The target is kinesin light chain from Triparma.

Target sequence: MGYNELRSCKGKRGRVRNRLHVREAFGEENVVTLNTLNQLGCRLQENGELEESRKVKERCLAGQERVLGEDHKDTLATVMNLGAVYHELEDYEKALEYYERALKGYEKTLGRTHPSTLDTVMNIATVYMDGLKDFGKAE

Starting minibinder: MSFITALLAELKEQGKKSAGDVFDILVKYYDDDDDDDDDSPNTRYAKRQLRKAKKNPEAAKEALHKFLEDSGDDEIKAILQ

A model of the two together, with the target as the first chain:
Amino acid sequence: MGYNELRSCKGKRGRVRNRLHVREAFGEENVVTLNTLNQLGCRLQENGELEESRKVKERCLAGQERVLGEDHKDTLATVMNLGAVYHELEDYEKALEYYERALKGYEKTLGRTHPSTLDTVMNIATVYMDGLKDFGKAE
Amino acid sequence: MSFITALLAELKEQGKKSAGDVFDILVKYYDDDDDDDDDSPNTRYAKRQLRKAKKNPEAAKEALHKFLEDSGDDEIKAILQ
Repeated sequence: MGYNELRSCKGKRGRVRNRLHVREAFGEENVVTLNTLNQLGCRLQENGELEESRKVKERCLAGQERVLGEDHKDTLATVMNLGAVYHELEDYEKALEYYERALKGYEKTLGRTHPSTLDTVMNIATVYMDGLKDFGKAE
Repeated sequence: MSFITALLAELKEQGKKSAGDVFDILVKYYDDDDDDDDDSPNTRYAKRQLRKAKKNPEAAKEALHKFLEDSGDDEIKAILQ
């Protein structure tokens, strides 16, 4: 009762400000911790810290897969974000791996013409455009 | 991959038959939207990619055509003829 009762008391009052205490009590794989990791990853990307953003987002993704599932909207958004980070890092193979996973998940859960699905297709096309230009086409 | 196949089949039904037609549909989808303060980071990134593609539309169409060919889907290949 002690550990869970302390969390329950703070949660009952709707005190969102106590999210950091919940994170410390439940570790990095709970929903509150995952939201914090997602926010940190986005801030790092906006600041141009792409390798650190990648590391944080991969950690976030692994937790989201366990806690929320592979097809959860937040999980798929992180998959898409990782594709974009790898795309900016010019790791086109990894970018496509994540984008194709996101495409499959969005298509399954939201449909073929949903904006998130279309965003993913646009990103894939430009990875091909960037990769063909960088490689000079083997033909 | 199944999404691209279904999109191309829909384009074929509408009388559009190429990777260039897919690109034109994507451009049309975004043409009515300016950058929006409420856009998610993913949407903002995709809009940036669209703007890059519009600066070199023939390269973008070629890349999309190559992506669809590389899918290995026989129905897609038949549509691209």

All structures and binding outcomes here are computed predictions, not measurements.

## Trial 1: Position 63

With arginine in place of Ala63, the binder is expected to bind less tightly. The alanine lies against target Tyr128 and Met129, and the variant has no reliable pose. Arginine is probably too large for this space, so alanine stays.

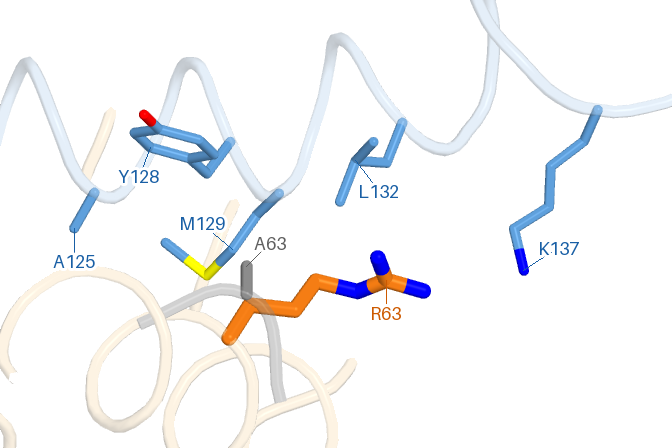
Arginine (orange) in place of Ala63 (gray), with target Tyr128, Met129 and Leu132 in blue. The close-ups each come from a single predicted structure, whose polar contacts are dashed; the discussion ignores those that don't recur across predictions.

## Trial 2: Positions 33 and 53

Model output for asparagine in place of Asp33 and leucine in place of Ala53 shows improved binding. Asn33 gains contact with target Thr113. Where Ala53 only grazes the surface, Leu53 rests on target Met122, Ala125 and Met129, plausibly filling a hydrophobic gap. Neither substitution is isolated, and both carry forward.

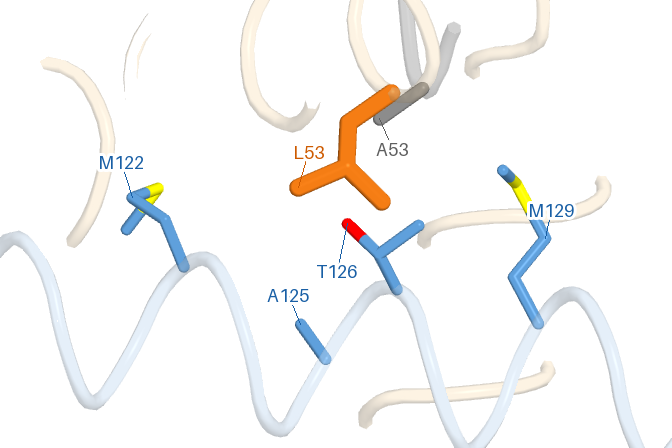
Leucine in place of Ala53, with target Met122, Ala125, Thr126 and Met129.

## Trial 3: Position 5

Computed against the best design so far, serine in place of Thr5 is neutral for binding. Neither residue touches the target steadily, which may be why losing a methyl group matters little. Threonine stays.

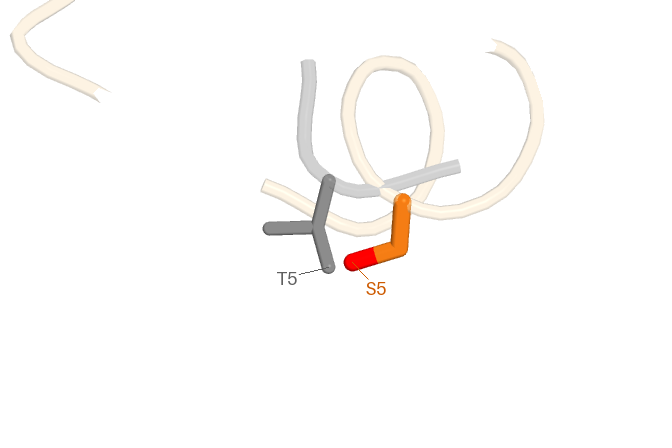
Serine in place of Thr5, with no target residue close enough to draw.

## Trial 4: Position 52

With arginine in place of Lys52, the binder is expected to bind just as tightly. Packing shifts from target Thr126 to Met129, but the salt bridge to target Asp130 persists. Either positive side chain seems to serve, and lysine stays.

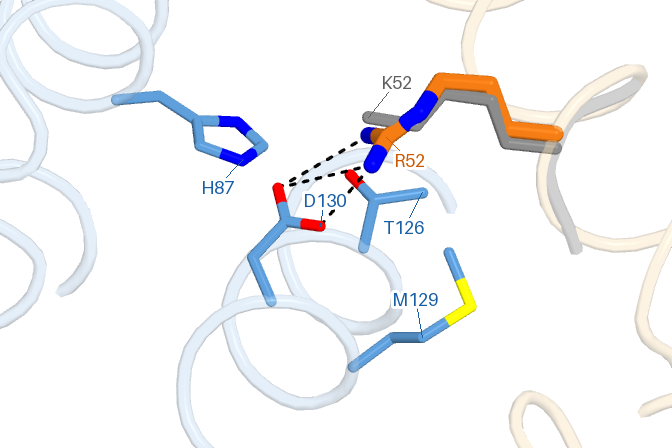
Arginine in place of Lys52, with target Thr126, Met129 and Asp130.

## Trial 5: Positions 30 and 53

Model output for isoleucine in place of Tyr30 and phenylalanine in place of Leu53 shows essentially unaltered binding. Ile30 keeps target Met122 but loses Leu118 and the hydrogen bond to Asp119. Phe53 covers the same residues as leucine. Both may be tolerated, or their effects may cancel. Neither is kept.

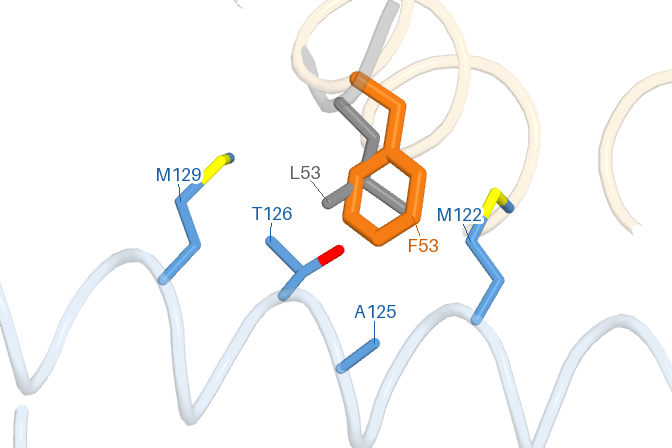
Phenylalanine in place of Leu53, with target Met122, Ala125 and Met129.

## Trial 6: Positions 26 and 41

Computed against the best design so far, aspartate in place of Leu26 with arginine in place of Pro41 is strongly negative for binding. Leu26 sits on target Val121 and Met122, and Pro41 on target Cys42; the variant cannot be placed confidently. Burying a charge against hydrophobic residues is a likely cost, though the bulky arginine may also interfere. Both are dropped.

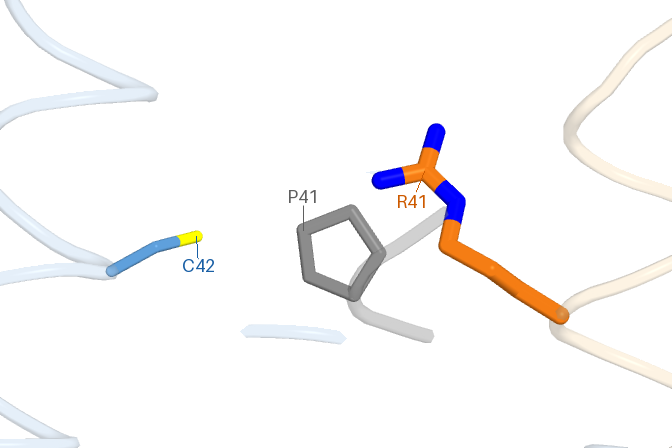
Arginine in place of Pro41 near target Cys42, with the variant laid onto the earlier pose.

## Trial 7: Positions 33 and 45

With aspartate in place of Asn33 and phenylalanine in place of Tyr45, the binder is expected to bind less tightly. Asp33 loses target Thr113. Phe45 still meets target Ala84, Glu88 and Asn123, but lacks the hydroxyl that hydrogen-bonds to His87. Either loss could matter, and neither substitution is kept.

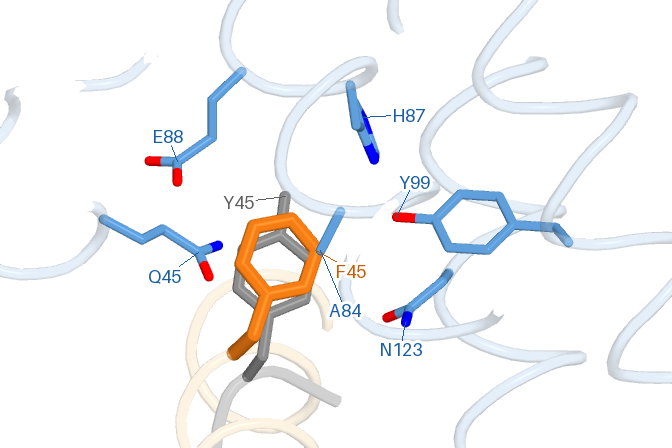
Phenylalanine in place of Tyr45, with target Ala84, His87, Glu88 and Asn123.

## Trial 8: Positions 33 and 60

Model output for phenylalanine in place of Asn33 and isoleucine in place of Ala60 shows greatly impaired binding. Phe33 trades target Thr113 for Pro115, and Ile60 presses on target Met129, which alanine only brushes. These contacts do not explain so large a loss. Both are discarded.

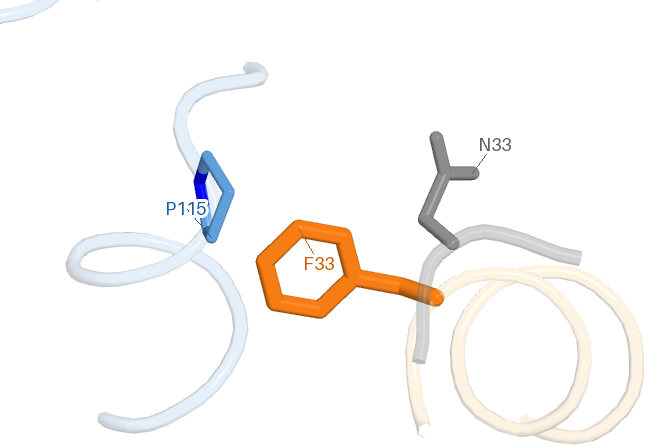
Phenylalanine in place of Asn33 near target Pro115, with the old binder laid onto the new pose.

## Trial 9: Position 1

Computed against the best design so far, aspartate in place of Met1 is positive for binding. Methionine has no steady partner, while aspartate just reaches target Arg112. Opposite charges attract even without close packing, which may explain the gain. Asp1 carries forward.

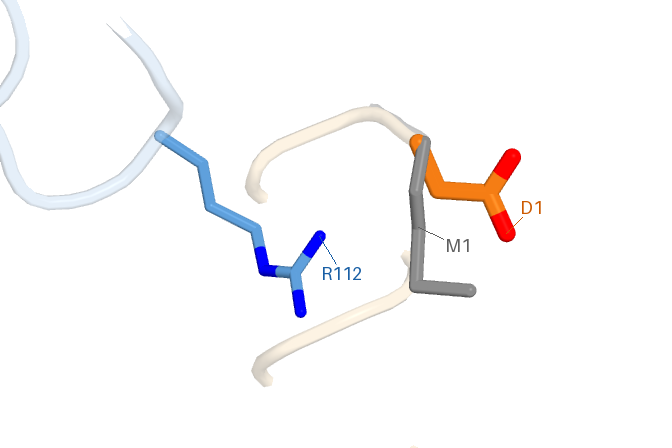
Aspartate in place of Met1, with target Arg112.

## Trial 10: Positions 2 and 29

With threonine in place of Ser2 and leucine in place of Tyr29, the binder is expected to bind much more tightly. Thr2 settles against target Glu107, which serine hardly reaches, and Leu29 keeps tyrosine's contact with target Leu118. Binder Thr5 also gains a hydrogen bond to target Arg112. The N-terminus may be better seated, but the credit cannot be divided. Both carry forward.

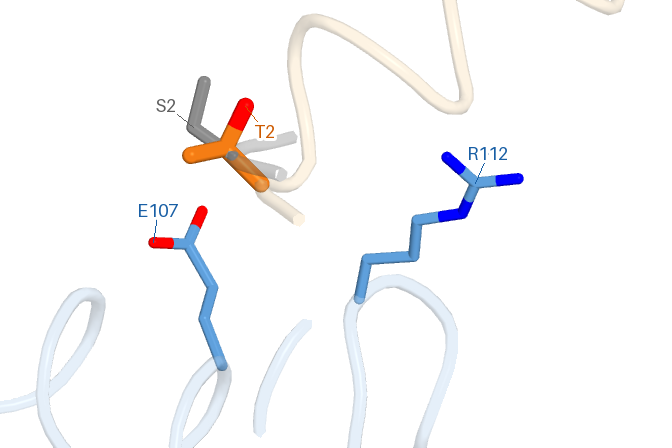
Threonine in place of Ser2, with target Glu107 and Arg112.

## Trial 11: Positions 3 and 30

Model output for leucine in place of Phe3 and arginine in place of Tyr30 shows impaired binding. Leu3 keeps phenylalanine's partners and adds target Arg112. Arg30 forms a salt bridge with target Asp119 but leaves Met122. Meanwhile, binder Asp1 and Thr5 lose their bonds to target Arg112, which may outweigh the new bridge. Neither substitution is kept.

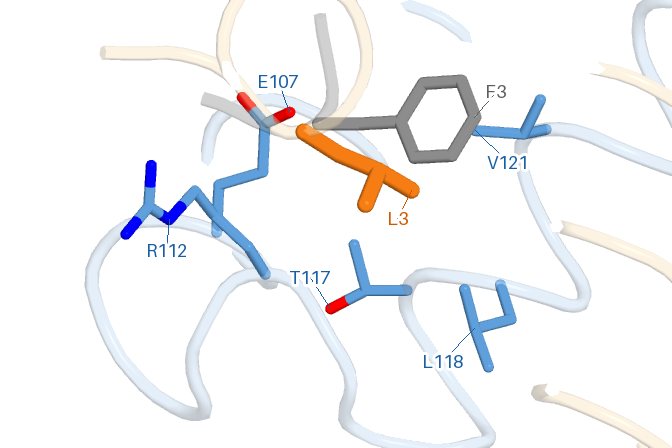
Leucine in place of Phe3, with target Glu107, Arg112, Leu118 and Val121.

## Trial 12: Position 53

Computed against the best design so far, serine in place of Leu53 is strongly negative for binding. Leucine lies on target Ala125 and Met129, and with serine no dependable pose emerges. This lone substitution suggests that the patch needs hydrophobic bulk, which a small polar residue cannot supply. Leucine stays.

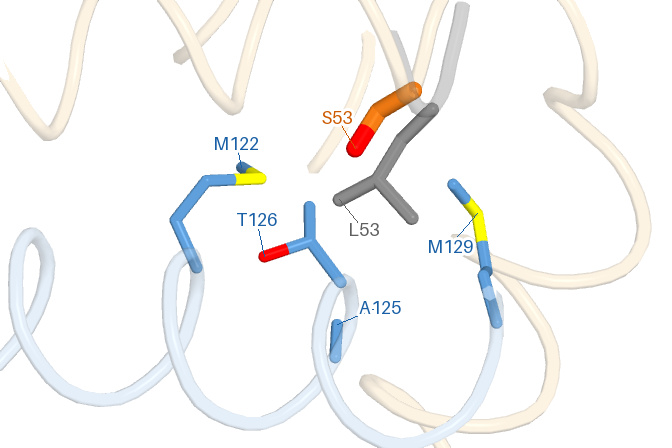
Serine in place of Leu53, with target Met122, Ala125 and Met129.

## Trial 13: Positions 30 and 66

With valine in place of Tyr30 and tyrosine in place of Lys66, the binder is expected to bind far less tightly. Tyr30 contacts target Leu118, Asp119 and Met122, and Lys66 lies along target Tyr128 and Leu132. The variant's pose is uncertain. Valine may be too short, or a rigid ring may fit poorly where flexible lysine sits. Both are dropped.

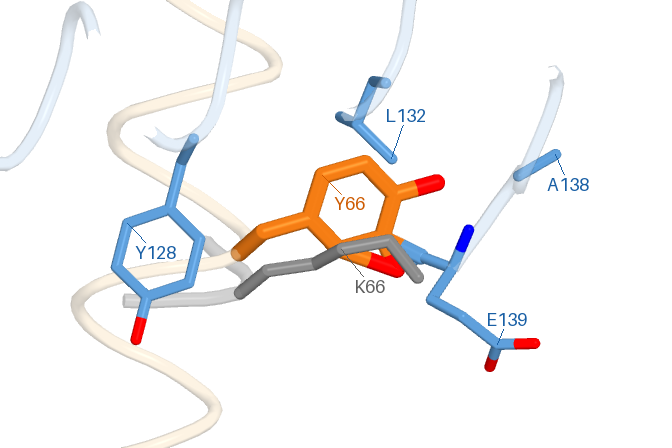
Tyrosine in place of Lys66, with target Tyr128, Leu132 and Glu139.

## Trial 14: Position 1

Model output for methionine in place of Asp1 shows greatly impaired binding. Asp1 by now forms a salt bridge with target Arg112, whereas methionine only skims target Glu107. Binder Thr5 also loses its hydrogen bond to that arginine, suggesting that the charge pair anchors the N-terminus. Aspartate stays.

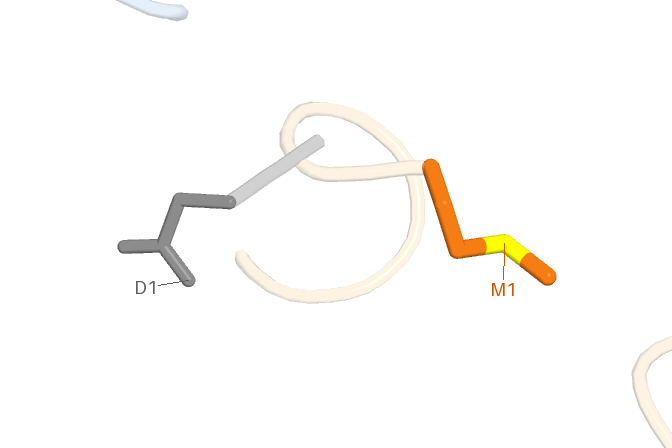
Methionine in place of Asp1, with the old binder laid onto the new pose and no target residue close enough to draw.

## Trial 15: Positions 50 and 63

Computed against the best design so far, valine in place of Leu50 with glycine in place of Ala63 is positive for binding. Val50 keeps target Met122, while Gly63 has only faint contact with target Tyr128, Met129 and Leu132. Binder Lys52 gains target Met129, and binder Leu53 gains target Met122 and Thr126. Smaller residues may let their neighbours settle closer, though neither is tested alone. Both carry forward.

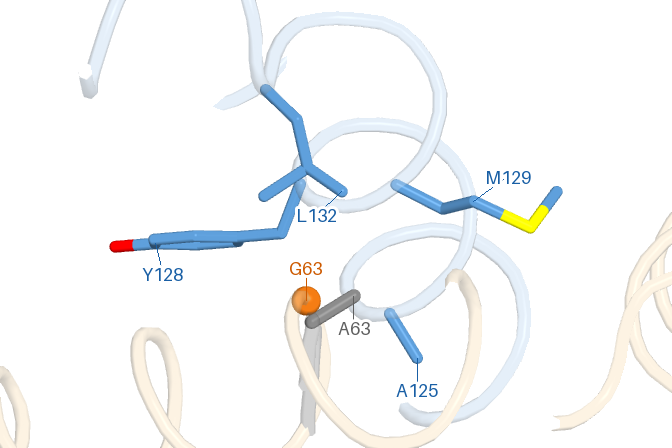
Glycine in place of Ala63, with target Tyr128, Met129 and Leu132.

## Trial 16: Position 29

With isoleucine in place of Leu29, the binder is expected to bind just as tightly. Both isomers touch target Leu118, so branching seems unimportant here. Binder Tyr30 loses its hydrogen bond to target Asp119 without evident cost. Leucine stays.

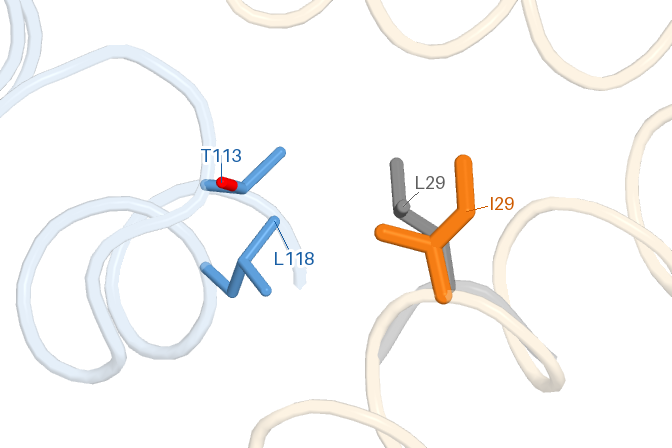
Isoleucine in place of Leu29, with target Thr113 and Leu118.

## What the predictions favor

The best design comes from trial 15 and is predicted to bind far more tightly than the start, with a confidently modelled interface.

Final sequence: DTFITALLAELKEQGKKSAGDVFDILVKLYDDNDDDDDDSPNTRYAKRQVRKLKKNPEAAKEGLHKFLEDSGDDEIKAILQ

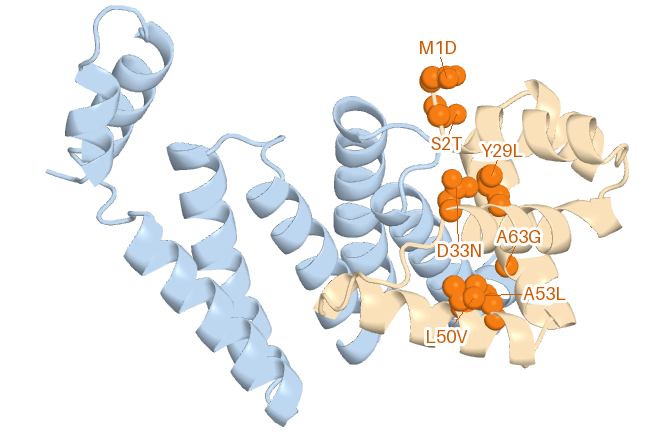
The final complex, with the target pale blue, the binder pale orange and side chains that differ from the start as orange spheres.

The predictions most clearly favor aspartate at binder position 1, facing target Arg112, and a large hydrophobic residue at 53, covering target Met122, Ala125 and Met129. Single substitutions support both. Paired substitutions also favor binder Thr2 with Leu29, and Val50 with Gly63.

On weaker evidence, they favor keeping the binder's Phe3 and Leu26 against target Val121, its tyrosines at 30 and 45 beside target Asp119 and His87 respectively, and its asparagine at 33. Binder position 52 accepts lysine or arginine opposite target Asp130, and position 29 accepts leucine or isoleucine.

In the binder, the predictions argue against methionine at 1, serine at 53 and arginine at 63. Less certainly, because each comes paired with another substitution, they also argue against charge at 26 and added bulk at 33, 41, 60 or 66.